# An antibody Fv against glutaredoxin

The target is a glutaredoxin, a small thiol-disulfide redox protein, and the sequence here may represent a single domain.

Target sequence: MNKMNIIMYTKNNCPNCMRAEFMFSACPTPVNIEKRNVDENEEHYEFLTKIMRSNTLPTFLVPDTHGSYEENGKMYEGYHGFEENLGRLQELLGL

Starting Fv: VH: QITLKESGPTLVKPTQTLTLTCTVSGFSLTSYDVHWIRQPPGKALEWLGVIFDDGYKDYNAAFMSRLTITKDNSKNQVVLTMNNMDPVDTATYYCARYERRKWQLDYWGQGTLVTVSS VL: DIQMTQSPSSLSASVGDRVTITCKASQDNDYEVAWYQQKPGKAPKLLIYDTSTRYTGVPDRFSGSGYGTDFTFTISSLQPEDIATYFCQQGGLTPATFGQGTKLEIK

The site combines a helix bearing E42, Y45 and K50, the following loop from R53 to P58, the region from K11 to C17, and the loop residues V38 and D39. Numbering is sequential along each chain, with no antibody scheme applied. All structures and binding effects described here are computed, and none is measured.

## 1. Heavy-chain R100I + light-chain L93I

This pair is likely a major setback. In the starting design, heavy-chain R100 forms salt bridges with target E42 and E46 and lies against Y45, while light-chain L93 meets target T49. The variant cannot be placed reliably. Isoleucine cannot form those bridges, a plausible cause, but neither substitution is tested alone.

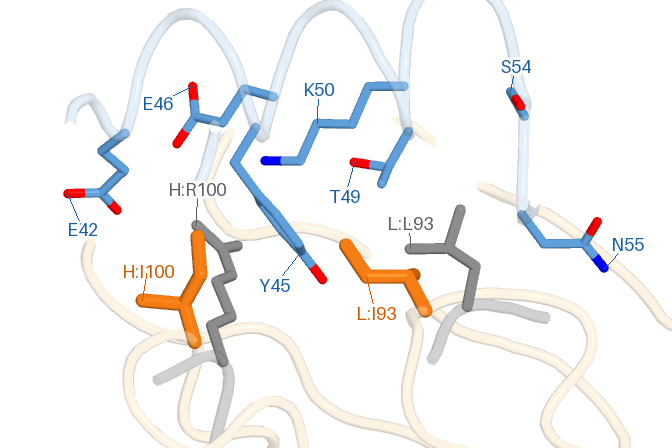
Heavy-chain R100I + light-chain L93I, with old side chains gray, new ones orange, and target residues including E42, Y45, E46 and T49 blue. Here and below, any dashes link polar atoms that lie close in one sampled model; the description keeps to bonds found in a majority of the models.

## 2. Heavy-chain D54L + R100I + light-chain N29T + L93F

Bottom line on these substitutions: far poorer predicted binding. No dependable complex emerges. Besides removing the arginine again, the variant gives up the charge that pairs heavy-chain D54 with target K50, and alters light-chain N29 beside target N55 to L57. Lost charge pairing may contribute.

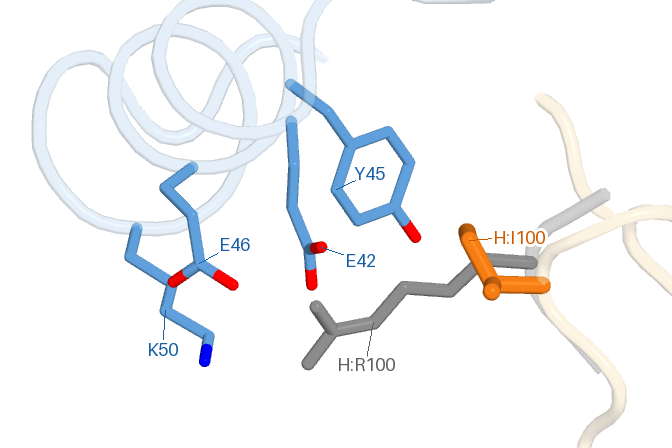
Heavy-chain R100I, overlaid on the earlier design's pose, with target E42, Y45, E46 and K50.

## 3. Heavy-chain D33Q + Q104T

For this variant, binding to the target probably improves. Heavy-chain D33 has no stable partner, whereas Q33 hydrogen-bonds to target Y45, perhaps because the longer, neutral amide reaches the tyrosine more easily. Heavy-chain position 104 makes no lasting contact in either form, though an indirect effect is possible.

Elsewhere, heavy-chain D58 gains a salt bridge to target R53, and heavy-chain D53 loses its bridge to target K50. The variant becomes the baseline.

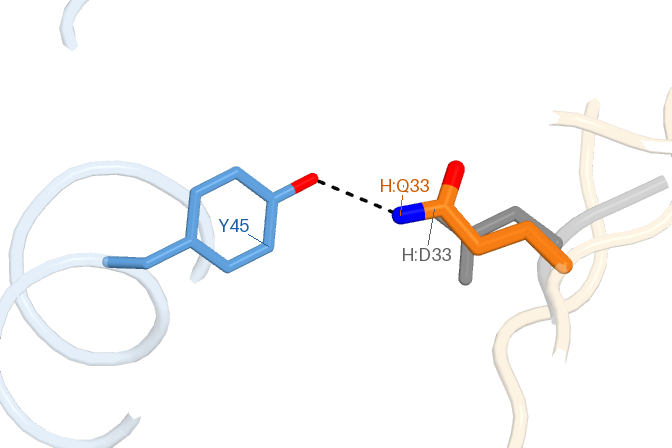
Heavy-chain D33Q with target Y45.

## 4. Heavy-chain Q33V + light-chain D30H + T94L + P95Q

With these substitutions, modelled binding drops sharply. Valine cannot reproduce the hydrogen bond from heavy-chain Q33 to target Y45. In the baseline, light-chain D30 nestles against target C14 and bonds to K11 and N16, a fit that bulkier histidine may disturb. Light-chain T94 and P95 adjoin target N55. The new arrangement is too uncertain to identify a cause.

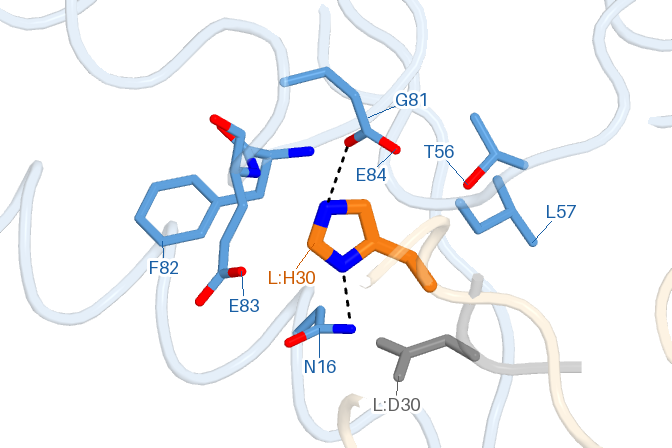
Light-chain D30H with target N16, T56, L57 and G81 to E84.

## 5. Heavy-chain K102L + light-chain Y31F + V33S + P95R

Relative to the baseline, this set raises predicted affinity. Light-chain F31 keeps the tyrosine's contacts with target K11 and L57 but leaves N55 and T56. Where light-chain P95 only grazes target N55, R95 bonds to it through its own backbone, despite the nearby positive charge of target R53.

Light-chain L93 also gains contact with target L57 and a backbone hydrogen bond to Y45, suggesting that CDR-L3 settles more closely. Heavy-chain position 102 and light-chain position 33 have no stable partners before or after. No single substitution can be credited, and all are carried forward.

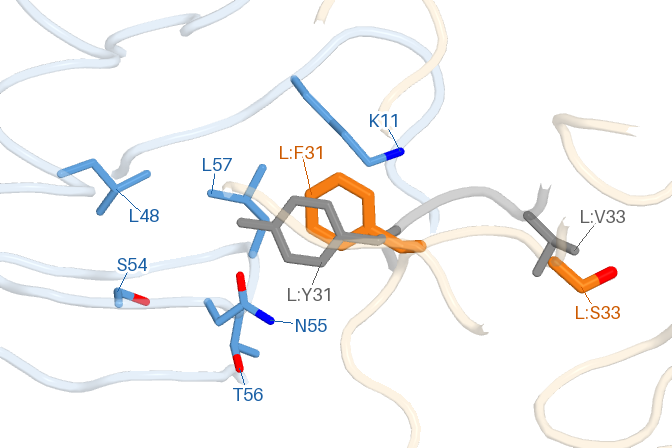
Light-chain Y31F + V33S with target residues including K11, N55, T56 and L57.

## 6. Heavy-chain F52Q + W103T

This pair is likely a severe setback. Heavy-chain F52 rests on target T49 and K50, and heavy-chain W103 covers target K11, V38 and Y45. Glutamine merely brushes the first patch, and threonine disengages from the second. Small polar side chains apparently cannot replace these broad aromatic surfaces, although their separate costs are unknown.

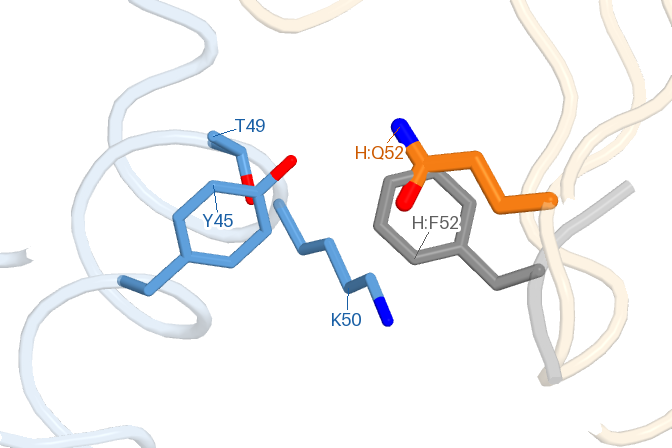
Heavy-chain F52Q with target Y45, T49 and K50.

## 7. Heavy-chain R100K + light-chain R95P

Bottom line on this pair: poorer computed binding. Lysine preserves the arginine's contacts with target V38, E42 and Y45. The restored proline loses the backbone bond to target N55, and light-chain L93 withdraws from target L57. These losses point toward the light-chain substitution without clearing the lysine.

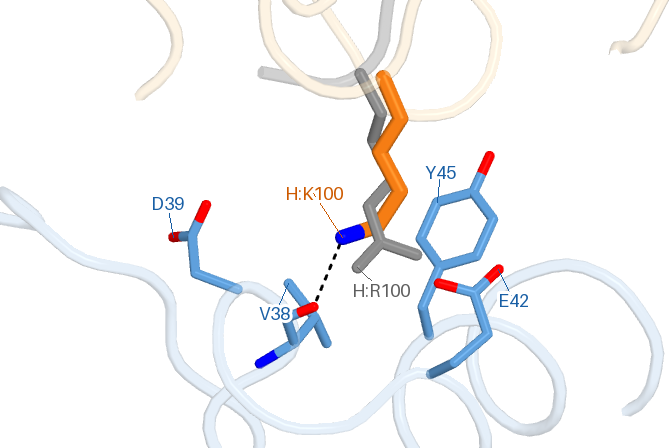
Heavy-chain R100K with target V38, D39, E42 and Y45.

## 8. Heavy-chain D54E + light-chain D28E

For this variant, binding probably deteriorates. Both acids lengthen by a methylene group. Heavy-chain E54 retains the salt bridge to target K50. Light-chain E28 turns a faint contact with target N16 into a hydrogen bond, but approaches target E83. Repulsion may outweigh the gain, though the contacts do not settle this.

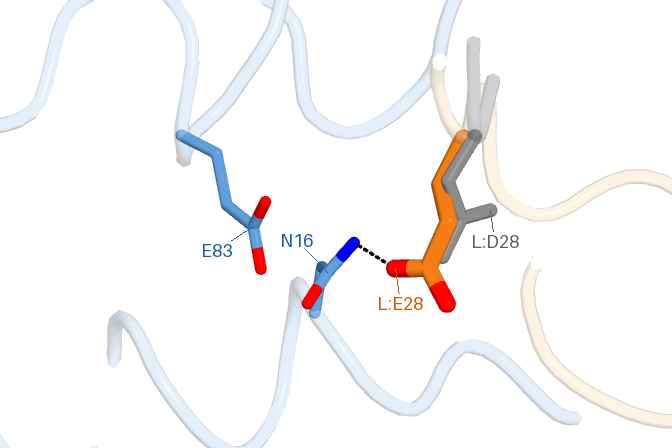
Light-chain D28E with target N16 and E83.

## 9. Heavy-chain R101E + L105F

With this pair, modelled binding holds roughly steady. Neither CDR-H3 position engages the target consistently, before or after, which may explain why even a charge reversal is tolerated. The baseline is retained.

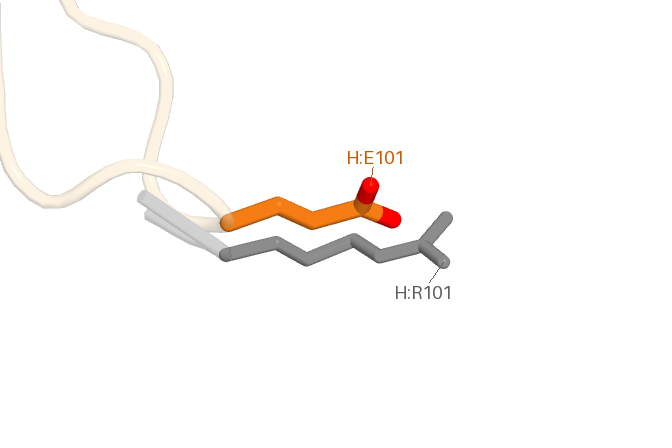
Heavy-chain R101E, with no target residue near enough to be drawn.

## 10. Heavy-chain D58R + R100K + W103Y + light-chain D30L

Against the baseline, this set greatly lowers predicted affinity, and no reliable binding geometry is found. Heavy-chain D58R puts a positive charge where an acid pairs with target R53, and heavy-chain W103Y shrinks the ring covering target V38 and Y45. Light-chain D30L removes side-chain hydrogen bonding to target N16. Any of these, or the lysine, could contribute.

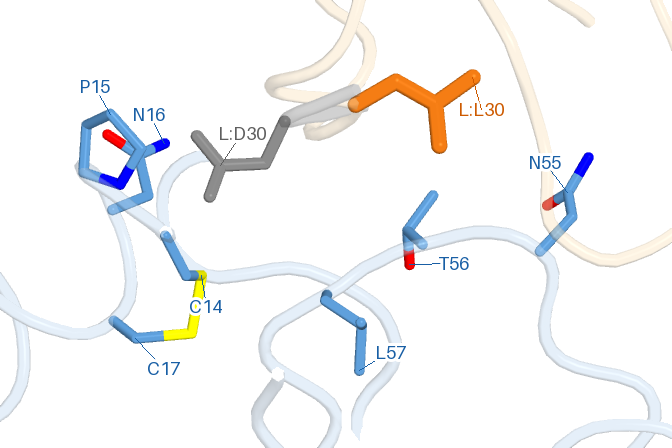
Light-chain D30L with target C14 to C17 and N55 to L57.

## 11. Heavy-chain Y56E + light-chain N29Y + F31R + R95S

This combination is likely a large setback. Heavy-chain E56 loses the tyrosine's hold on target K50. Light-chain Y29 loses the backbone pairing with target L57, light-chain R31 trades packing against target K11 and L57 for a hydrogen bond to N55, and light-chain S95 disengages.

The Fv shifts, separating light-chain D30 from target K11 and C14 and breaking the heavy-chain D58 salt bridge. The disruption thus appears to spread beyond the substituted positions.

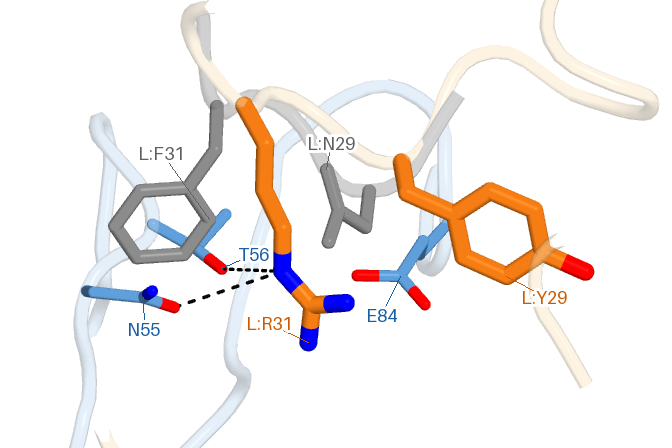
Light-chain F31R + N29Y with target N55, T56 and E84, the old binder overlaid on the new pose.

## 12. Light-chain N29D + R95Q

Bottom line on these substitutions: weaker expected binding. Light-chain N29 lies against target T56 and pairs backbone to backbone with L57, whereas aspartate, despite its similar shape, only skims that loop. Light-chain Q95 loses the backbone bond to target N55. Main-chain bonds seem to depend on how the side chains position each loop.

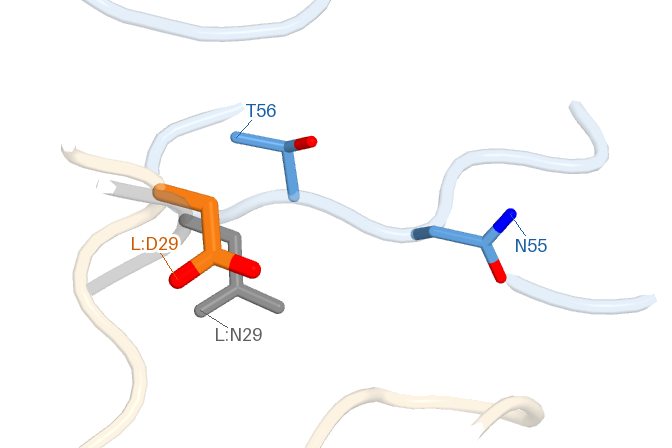
Light-chain N29D with target N55 and T56.

## 13. Heavy-chain R100Y + light-chain L93Y

For this variant, binding probably deteriorates badly. Tyrosine cannot supply the salt bridge from heavy-chain R100 to target E42. Light-chain L93 sits among target Y45, L48, N55 and L57, where a larger ring may not fit. Without a trustworthy model of the complex, both explanations remain inferences.

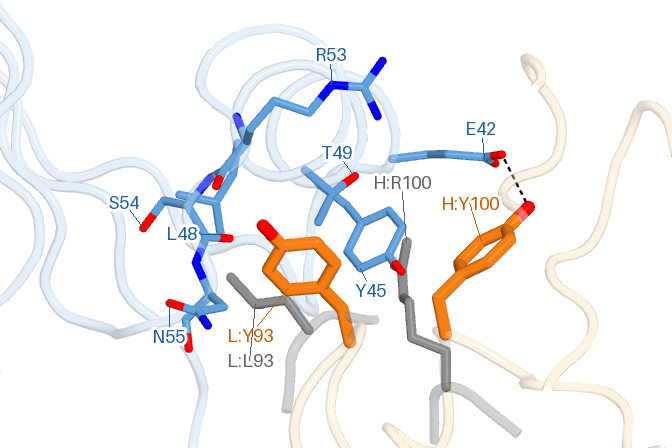
Light-chain L93Y + heavy-chain R100Y with target residues including E42, Y45, L48 and N55.

## 14. Heavy-chain D58G + R100H

With this pair, modelled binding falls steeply, and the Fv finds no well-defined placement. Glycine removes the acid facing target R53, while histidine is shorter than arginine and mostly neutral, an unlikely partner for target E42. Lost salt bridges are a plausible explanation.

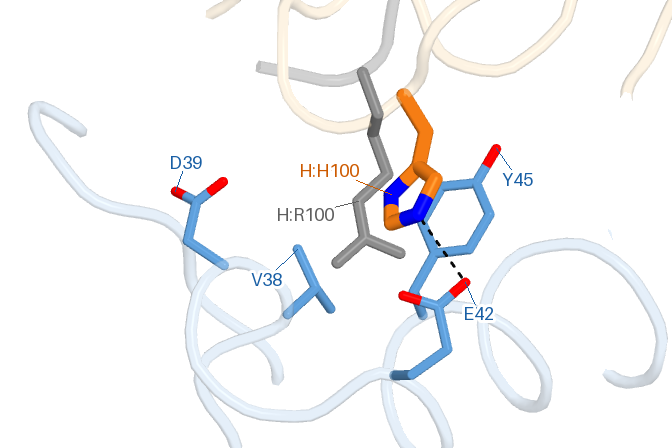
Heavy-chain R100H with target V38, D39, E42 and Y45.

## 15. Light-chain Y55F + G92S

Compared with the baseline, this pair raises predicted affinity. Light-chain position 55 has no stable target contact either way, and S92, like the glycine, only brushes target N55, so direct contacts do not explain the gain. Nearby, light-chain L93 and R95 gain packing against target T56 and N55 respectively, perhaps through an adjustment of CDR-L3. Both substitutions are kept.

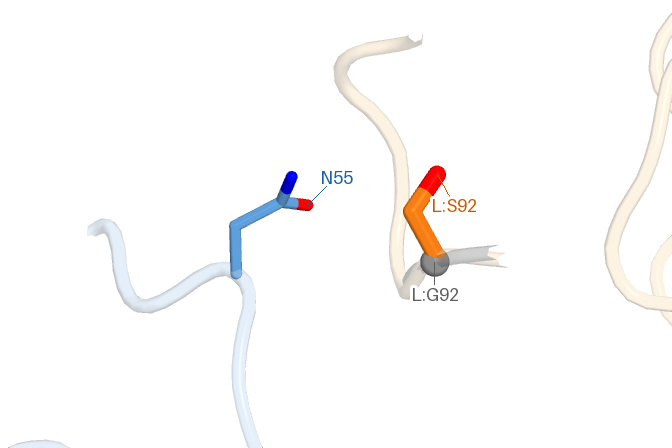
Light-chain G92S with target N55.

## The resulting design

Variant 15 is the best overall, with predicted binding far better than that of the starting Fv and an interface modelled with moderate confidence. It carries heavy-chain D33Q + K102L + Q104T and light-chain Y31F + V33S + Y55F + G92S + P95R.

Final Fv: VH: QITLKESGPTLVKPTQTLTLTCTVSGFSLTSYQVHWIRQPPGKALEWLGVIFDDGYKDYNAAFMSRLTITKDNSKNQVVLTMNNMDPVDTATYYCARYERRLWTLDYWGQGTLVTVSS VL: DIQMTQSPSSLSASVGDRVTITCKASQDNDFESAWYQQKPGKAPKLLIYDTSTRFTGVPDRFSGSGYGTDFTFTISSLQPEDIATYFCQQGSLTRATFGQGTKLEIK

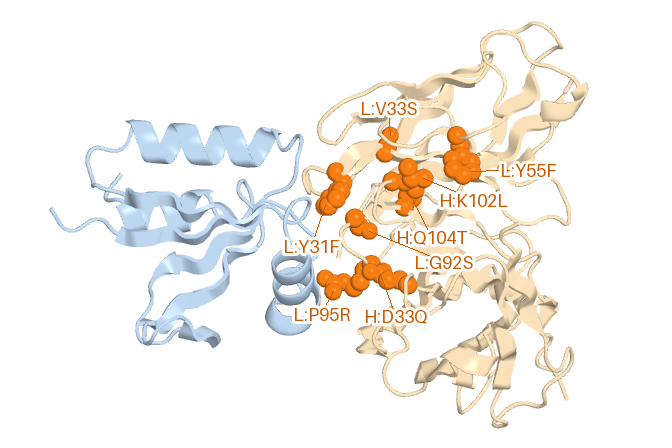
The whole final complex, with the target pale blue, the binder pale orange, and side chains that differ from the start as orange spheres.

## What this target wants

Every variant combines substitutions, so individual preferences are inferred. Around the target helix, the predictions favor complementary charges: heavy-chain R100 opposite target E42, and heavy-chain D54 and D58 opposite target K50 and R53. They also favor aromatic side chains at heavy-chain positions 52, 56 and 103, and glutamine at heavy-chain position 33 to bond with target Y45.

Along the target's N55 to L57 stretch, they favor backbone hydrogen bonds from light-chain N29, L93, T94 and R95, with nonpolar packing from light-chain F31 and L93. The small acid at light-chain D30 suits the space beside target C14 and N16.

The predictions argue against removing the paired charges, shrinking the aromatics, enlarging light-chain residues 29, 30 or 93, and extending an acid toward target E83.